The target is a DUF4468 domain-containing protein from Flavobacteriaceae.

Target sequence: MNKIFILFSLVSVLTFGQENYNFQIVNNQLEWQYVYETEMTKSEIEGLLKSNGIFKNLSINENLITGNIENISADYKGAGKTLMGTSFYVLNSTINGFFMFEFKDGKYRISLNGINLRTTNESSYGVISIASANAINPLSAYVIKNSKLRNVFLSNGDAKIYNHTFYTLFDFSKYQIKTTDW

Starting nanobody, numbered sequentially along the chain rather than by an antibody scheme: QVQLVESGGGSVQAGGSLRLSCAASGNSLIVYVMGWFRQGPGKEREGVASILRSTGITYYTDSVKGRFTISQDNAKNTIYLQMNSLKPEDTAMYFCAGRFVRPSPDGGLVESLYWGRGTQVTVSS

Computed backbone of the complex, before any changes:
Amino acid sequence: MNKIFILFSLVSVLTFGQENYNFQIVNNQLEWQYVYETEMTKSEIEGLLKSNGIFKNLSINENLITGNIENISADYKGAGKTLMGTSFYVLNSTINGFFMFEFKDGKYRISLNGINLRTTNESSYGVISIASANAINPLSAYVIKNSKLRNVFLSNGDAKIYNHTFYTLFDFSKYQIKTTDW
Amino acid sequence: QVQLVESGGGSVQAGGSLRLSCAASGNSLIVYVMGWFRQGPGKEREGVASILRSTGITYYTDSVKGRFTISQDNAKNTIYLQMNSLKPEDTAMYFCAGRFVRPSPDGGLVESLYWGRGTQVTVSS
Repeated sequence: MNKIFILFSLVSVLTFGQENYNFQIVNNQLEWQYVYETEMTKSEIEGLLKSNGIFKNLSINENLITGNIENISADYKGAGKTLMGTSFYVLNSTINGFFMFEFKDGKYRISLNGINLRTTNESSYGVISIASANAINPLSAYVIKNSKLRNVFLSNGDAKIYNHTFYTLFDFSKYQIKTTDW
Repeated sequence: QVQLVESGGGSVQAGGSLRLSCAASGNSLIVYVMGWFRQGPGKEREGVASILRSTGITYYTDSVKGRFTISQDNAKNTIYLQMNSLKPEDTAMYFCAGRFVRPSPDGGLVESLYWGRGTQVTVSS
């Protein structure tokens, strides 16, 4: 039973990668998940997580590492998008999230949930507030309707921007590993 | 109604300069990004430069970097495109565009893209 479930989970991740940009809904909550192949050891990645200021509030256990990302800017340029082609809520926010890191020999899985957007700039339409500076709203409020990912999110480039941002953030092969010999 | 009105187009010799302006009027809408697009003879419309109005962050297509500068005057609801070292390949109809957001009746946000009528830029060799 567990072996069948594991295989089913791996197929689901591979099947939905580009179409859903690695987003899924688990227990009515938004999750971004990706499995990286790596030549890095678990110890090297742990050292990177501990020494890098991007990854905060680490809790390190034998089977699981958790932590937070905070104040991340969506990299629309890296995703091949322009200012004009990027939605207001993407441009006018920074990203916070809770990640889970799981290592197996030769690969690691990142599960990012609790994805929240902090509004950076006040905006109003007449007397109606459209955005309040420093307000926090879950990403799911913009991208889920009726327990499904909105088609517009998947097709207008917004999902591509977030997928690129998270994929690049957790691709540990691009980070310099600080040496313990100082 | 929202209108985007371009000005400053014209003809110049290669190596010359022009300054385009785009004024937004009819402002019951929030214009959070403004920019310039161009369409040359027989070509698709392409992005040239844009600016995020709240922060002043800019974007430029590679072919104009170092030669063109986008700027804004928020008090006048106006953006500018300073075009220096013009080349014959810069010949195009230049369009101002603005991306607007407004509340919907259902409590969400609606985004719209508005275009100006365009202004012709012709660069002779």

Every structure and binding outcome described here is predicted, and none has been measured.

## Round 1: S50L

S50, in the binder's CDR2, lies in marginal contact with the target loop residues L83 and M84. With leucine in its place, the design is predicted to bind far more weakly, and the starting sequence remains the template. No reliable complex emerges, but a plausible explanation is that leucine, though chemically suited to these hydrophobic neighbors, takes up space they need.

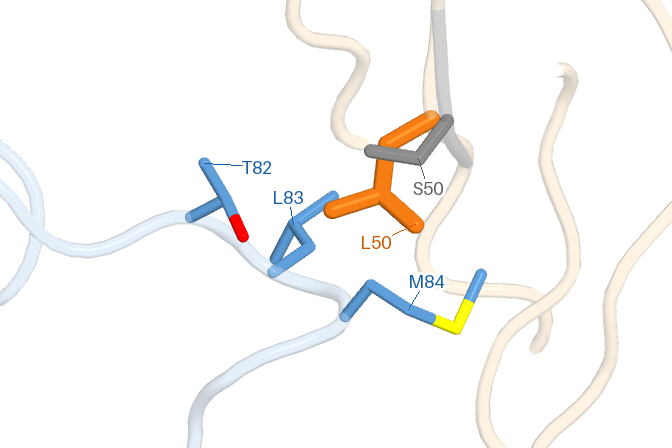
S50L laid onto the earlier design's pose near target T82, L83 and M84, with the old side chain gray, the new one orange and target residues blue. Here and below, any dashes link polar atoms that lie close in one sampled model; the text follows the consensus of the predictions, so the two can differ.

## Round 2: S28R+I30V+V33F+L109Y

In CDR1, S28 grazes target Y125, I30 rests against target S124, Y125 and I130, and V33 meets target L83 and M84. In CDR3, L109 contacts target F88 and I130. The combination scores far below the template and yields no dependable binding geometry. Crowding by the larger side chains and lost packing at position 30 are both possible causes.

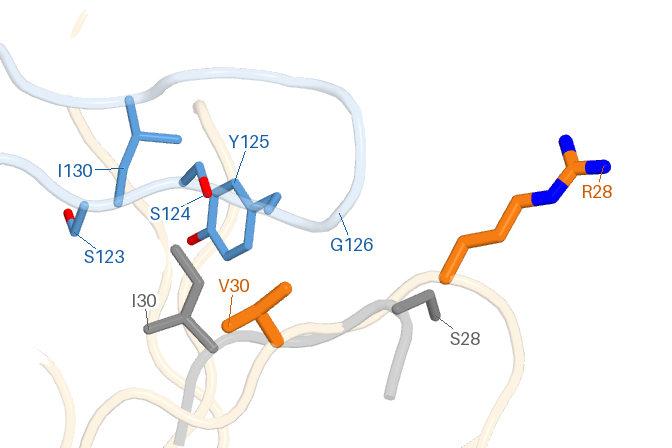
I30V and S28R beside target S123 to G126 and I130.

## Round 3: V33G+L109N

These substitutions replace the valine against target L83 and M84 and the leucine against target F88 and I130. The modelled interaction gets much weaker, and the binder can no longer be placed with confidence. Glycine removes a side chain and asparagine is polar, so hydrophobic contact is probably lost, although the two effects cannot be separated.

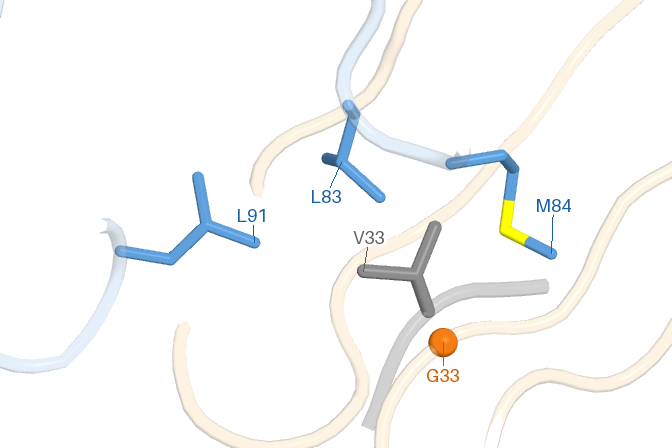
V33G with target L83, M84 and L91.

## Round 4: Y32F+L113M

Y32 in CDR1 hydrogen-bonds to the backbone of target T86 and F88 and lies against S87, F88 and L91. L113 in CDR3 touches target M84. The pair is computed to be favorable and becomes the template.

F32 gives up the hydrogen bonds but stays against the target's helical F88 and L91, while M113 keeps the contact with M84. The ring thus appears to matter more than the hydroxyl, and flexible methionine may fit more easily than leucine. Either substitution could account for the gain.

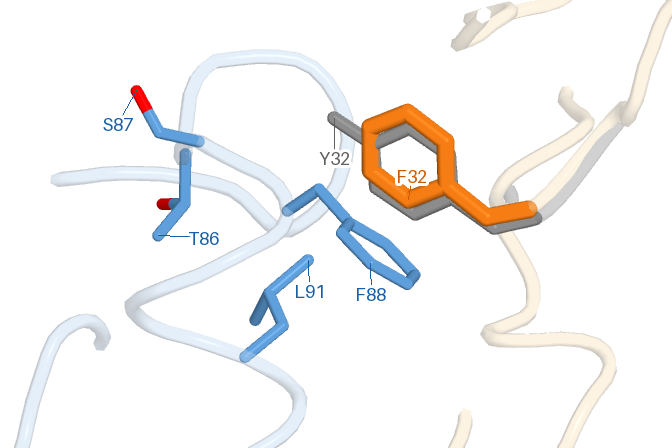
Y32F among target T86, S87, F88 and L91.

## Round 5: T55S

T55 in CDR2 only brushes target N121. Serine here scores about level with the template, which is retained. S55 makes no persistent contact with the target, suggesting that the threonine methyl group contributes little at this edge of the interface.

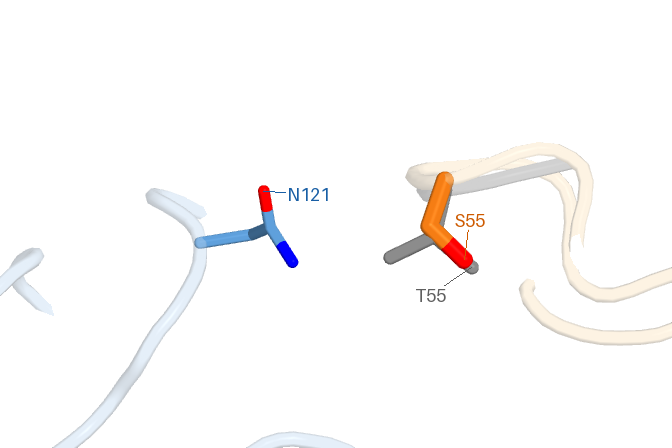
T55S next to target N121.

## Round 6: G35R

G35, at the end of CDR1, makes a faint contact with target M84. The arginine variant is predicted to bind far worse, and no credible complex is obtained. Binder residues V33, F37, R99 and M113 already surround that methionine, so a long, charged side chain probably intrudes on its pocket.

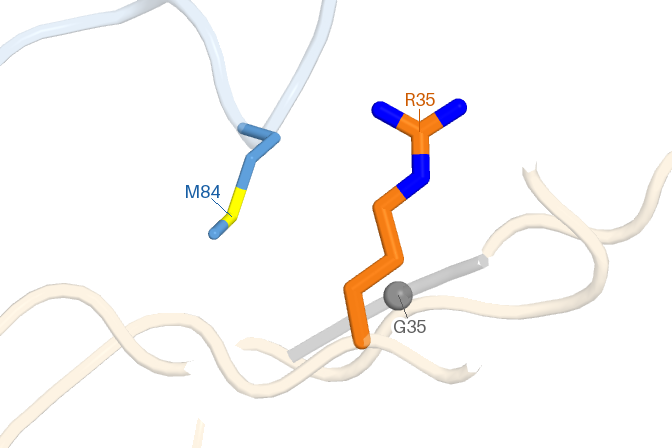
G35R next to target M84.

## Round 7: L29M+I51F+Y59F+L109F

In the template, L29 lightly touches target Y125. The CDR2 residue I51 grazes target L83, its neighbor in that loop Y59 rests on target T82, and L109 contacts target I130. The variant scores below the template and is set aside.

F109 reaches target F88 and Y142 in place of I130, while F51 and F59 only skim L83. M29 has no steady partner, and binder S28, R102 and P103 all lose their packing with target Y125. The new aromatic contacts may not compensate for this loosening around Y125.

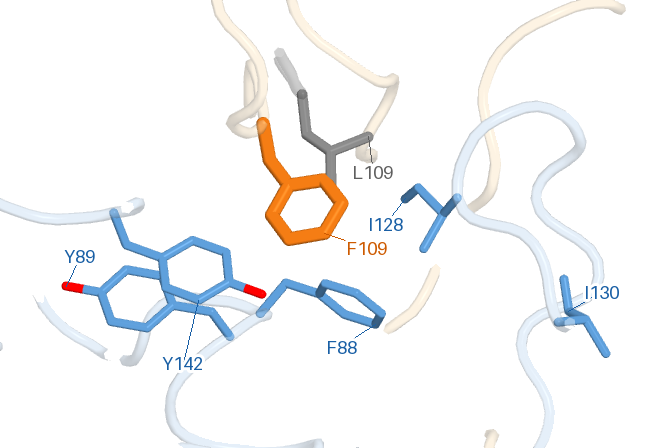
L109F with target F88, Y89, I128, I130 and Y142.

## Round 8: L29G

Here the side chain of L29, with its marginal contact to target Y125, is removed altogether. The design is predicted to bind more tightly and is carried forward.

G29 remains barely in reach of Y125, and binder S28 and R102 stop packing against it, so the contacts do not explain the improvement. CDR1 may settle more easily without a bulky residue that does little at the interface.

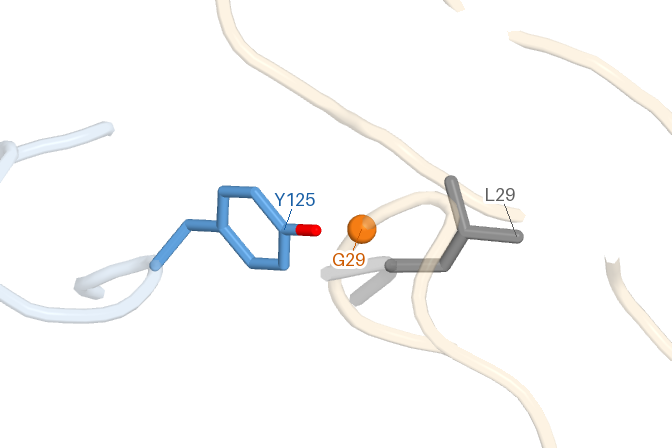
L29G near target Y125.

## Round 9: V33I+A97S+V101F+L109P

V33 sits against target L83 and M84. In CDR3, A97 grazes M84, V101 contacts target F88 and I130, and L109 also meets I130. The set is computed to be strongly unfavorable, leaving no trustworthy pose. Added bulk at positions 33 and 101, a hydroxyl beside the methionine, or proline's restriction of the loop could each contribute.

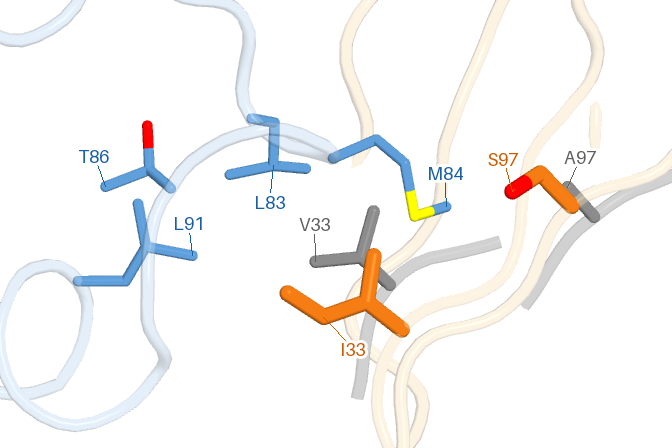
V33I and A97S with target L83, M84, T86 and L91.

## Round 10: S28G

S28 now has only a glancing contact with target Y125. Glycine at this position scores above the template and is adopted. G28 touches Y125 just as lightly, so no new contact accounts for the result. Consecutive glycines may allow CDR1 a backbone conformation better suited to the target strand that carries Y125.

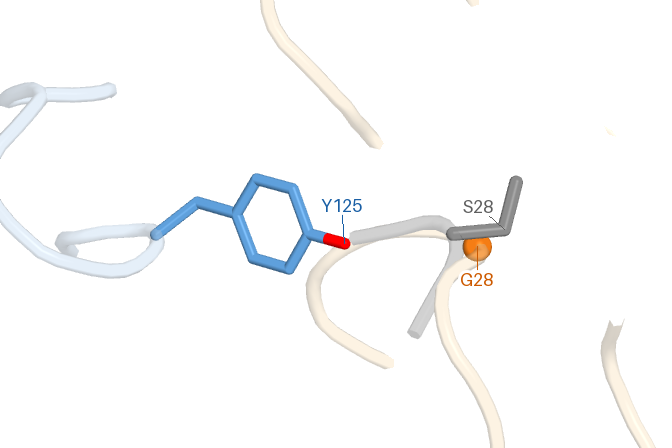
S28G near target Y125.

## Round 11: I57V+Y59F+R99L+E111G

In CDR2, I57 skims target Y76 and L83, and Y59 lies against target T82 and L83. In CDR3, R99 and E111 hydrogen-bond to the backbone of target M84 and F88, respectively, and also pack against those residues, with E111 reaching S87 as well. Together the substitutions are predicted to bind much more weakly, with no well-defined complex. Neither leucine nor glycine can form side-chain hydrogen bonds, which makes the CDR3 changes the likelier cause, though neither is tested alone.

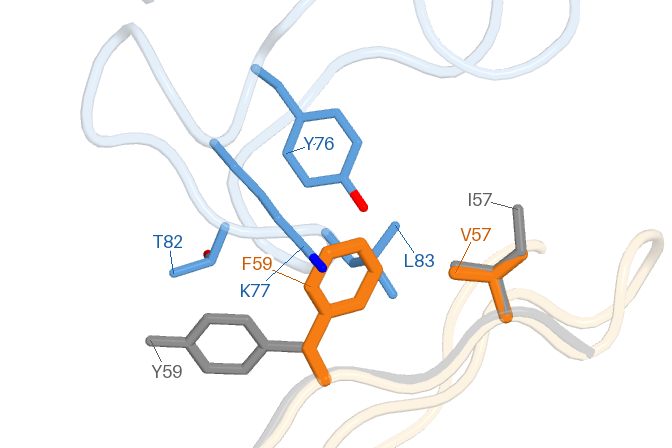
Y59F and I57V laid onto the earlier design's pose near target Y76, K77, T82 and L83.

## Round 12: V33Y+R102W+E111Q+M113V

V33 and M113 both contact target M84, with V33 also touching L83. R102 in CDR3 is at the fringe of target I130, and E111 bonds to the backbone of target F88. The modelled interaction gets far weaker, and the binder's placement becomes uncertain. Tyrosine may be too large for position 33, but the tryptophan, the lost negative charge and the shorter residue at 113 are also candidates.

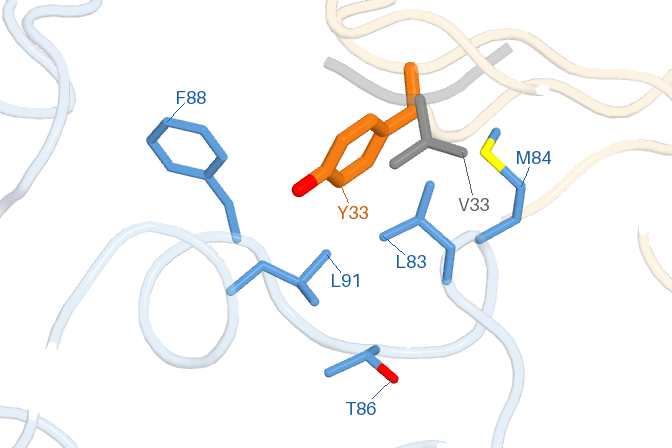
V33Y with target L83, M84, T86, F88 and L91.

## Round 13: V33G+R99W+V101W+M113L

V33, R99 and M113 help enclose target M84, with R99 bonding to its backbone, while V101 lies against target F88 and I130. This variant scores far below the template and gives no convincing complex. The tryptophans probably overfill the contact area while glycine leaves a gap. Every replacement of V33 so far, smaller or larger, has accompanied a steep predicted loss, but always alongside other substitutions.

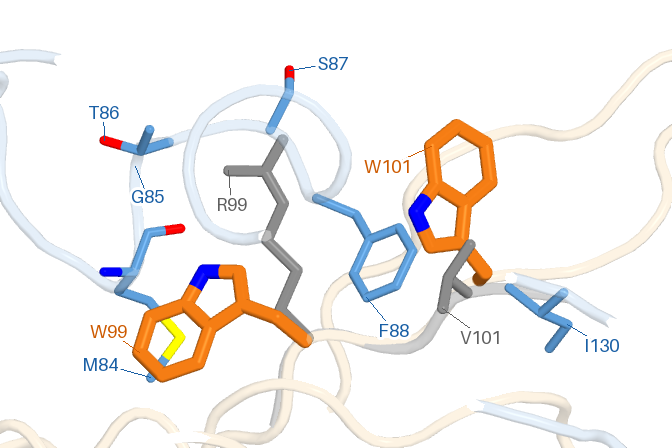
V101W and R99W laid onto the earlier design's pose near target M84 to F88 and I130.

## Round 14: P103L

P103 in CDR3 rests on the target strand residues Y125, I128 and I130. Leucine leaves predicted binding essentially unchanged, and the template keeps its proline.

L103 contacts I128 and forms a backbone hydrogen bond to Y125. Elsewhere, binder A97 gains packing with target M84, while binder N27 loses a backbone bond to Y125. These gains and losses appear to cancel.

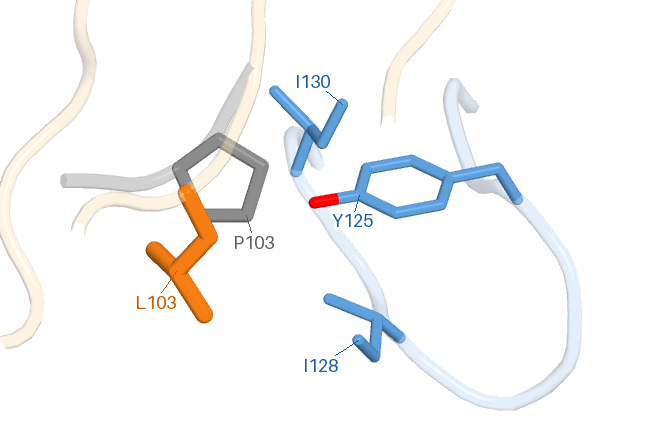
P103L with target Y125, I128 and I130.

## Round 15: F32N+Y59H

F32 lies against target S87, F88 and L91, and Y59 against target T82 and L83. The pair is predicted to bind worse and is not kept.

N32 retains only F88, H59 merely brushes target K77 and L83, and binder V101 loses its contact with target I130. The smaller, more polar residues seem to cover these surfaces less well, although the share of each is unknown.

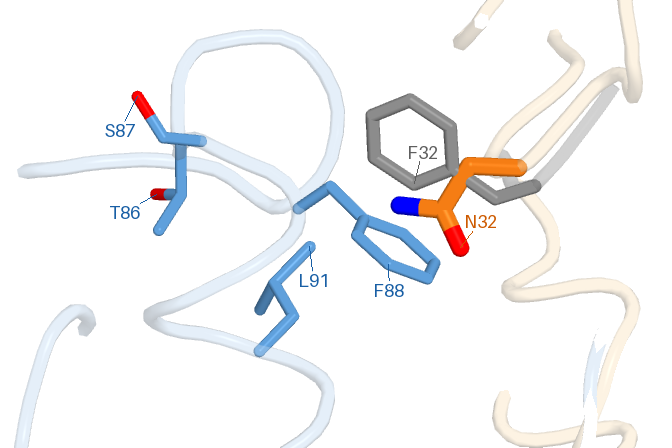
F32N among target T86, S87, F88 and L91.

## Round 16: G29S+T58I+P103L+E111D

G29 grazes target Y125, and T58 in CDR2 grazes target K77 and L83. P103 rests on target Y125, I128 and I130, while E111 contacts target S87 and F88 and bonds to the F88 backbone. The combination is computed to be favorable and becomes the template.

D111 keeps that hydrogen bond with a shorter side chain but gives up the packing. L103 settles on I130, S29 stays marginal, and I58 has no lasting target contact. Binder G28 gains a backbone bond to Y125 as N27 loses one, and A97 packs against target M84. Binder L52 and Y59 lose contact with target L91 and T82, respectively. Since P103L alone is neutral, the gain probably involves the other substitutions, perhaps through a small repositioning of the loops.

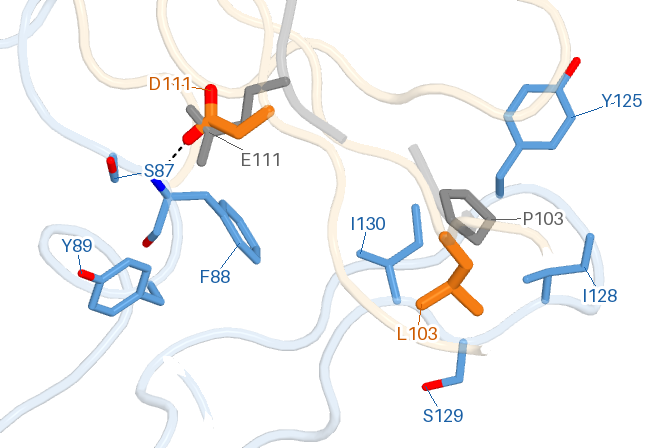
P103L and E111D with target S87 to Y89, Y125 and I128 to I130.

## Round 17: G28T

G28 now forms a backbone hydrogen bond to target Y125. With threonine here, the design is predicted to bind far more weakly and has no reliable pose, so the glycine stays. Serine was tolerated in earlier templates and glycine scored above it, which suggests that a β-branched residue restricts or crowds the backbone as it approaches Y125.

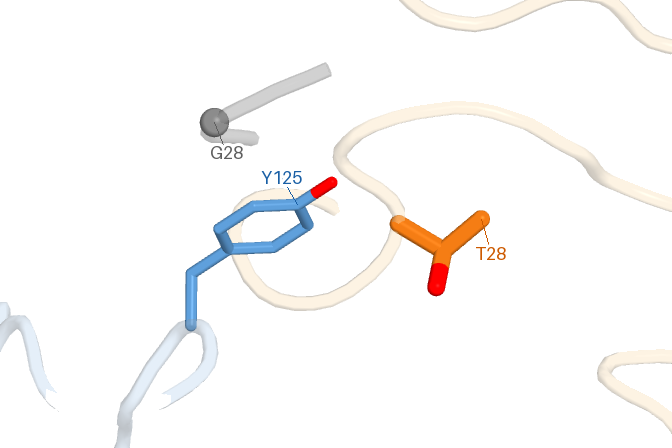
G28T laid onto the earlier design's pose near target Y125.

## Round 18: F32I

The F32 ring contacts target S87, F88 and L91. Isoleucine is computed to be strongly unfavorable, with no confidently placed complex, and the template is unchanged. Hydrophobicity alone therefore seems insufficient. The asparagine variant of round 15 at least held a pose, so β-branching may be a liability here in addition to the loss of the flat ring.

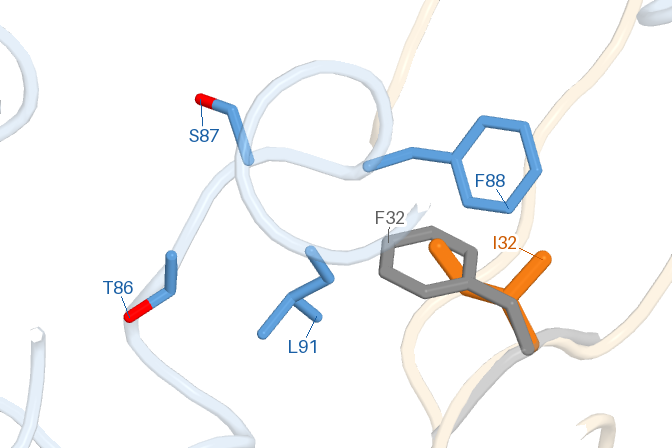
F32I among target T86, S87, F88 and L91.

## What the predictions favor

The best design is that of round 16, which carries S28G+L29S+Y32F+T58I+P103L+E111D+L113M. It scores far above the starting nanobody, and its interface is predicted with confidence.

Final sequence: QVQLVESGGGSVQAGGSLRLSCAASGNGSIVFVMGWFRQGPGKEREGVASILRSTGIIYYTDSVKGRFTISQDNAKNTIYLQMNSLKPEDTAMYFCAGRFVRLSPDGGLVDSMYWGRGTQVTVSS

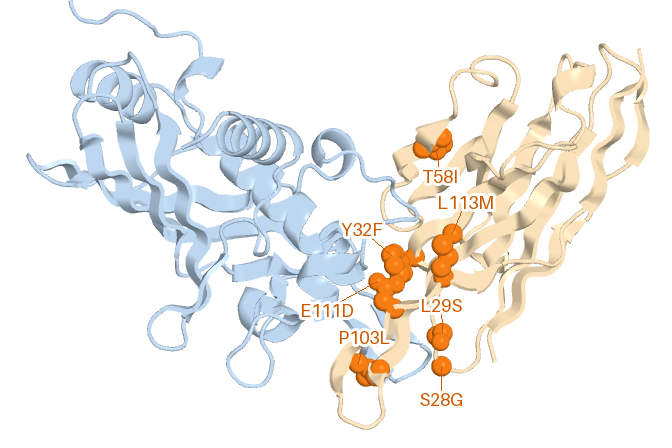
The whole final complex, with the target pale blue, the binder pale orange and side chains that differ from the start as orange spheres.

The predictions favor a close, largely hydrophobic fit around the target's L83 and M84 loop, supplied by binder V33, framework F37, L52, A97 and M113, with small residues at 35 and 50 leaving room. The target's F88 and L91 favor an aromatic ring at binder position 32, while the aliphatic I30, V101, L103 and L109 cover the surface from F88 to I130.

Polar contacts complete the modelled interface. Binder R99 bonds to the backbone of target M84 and T86, an acidic residue at 111 to that of target F88, and S54 to target N121. Beside target Y125, the predictions favor a compact, flexible CDR1, with binder G26 and G28 making backbone hydrogen bonds and a small residue at 29. Positions 55 and 103 tolerate the replacements tried.

The clearest changes to avoid, each unfavorable on its own, are leucine at 50, arginine at 35, threonine at 28 and isoleucine at 32. The predictions also discourage replacing V33, R99 or L109 or enlarging V101, although that evidence comes only from combined substitutions.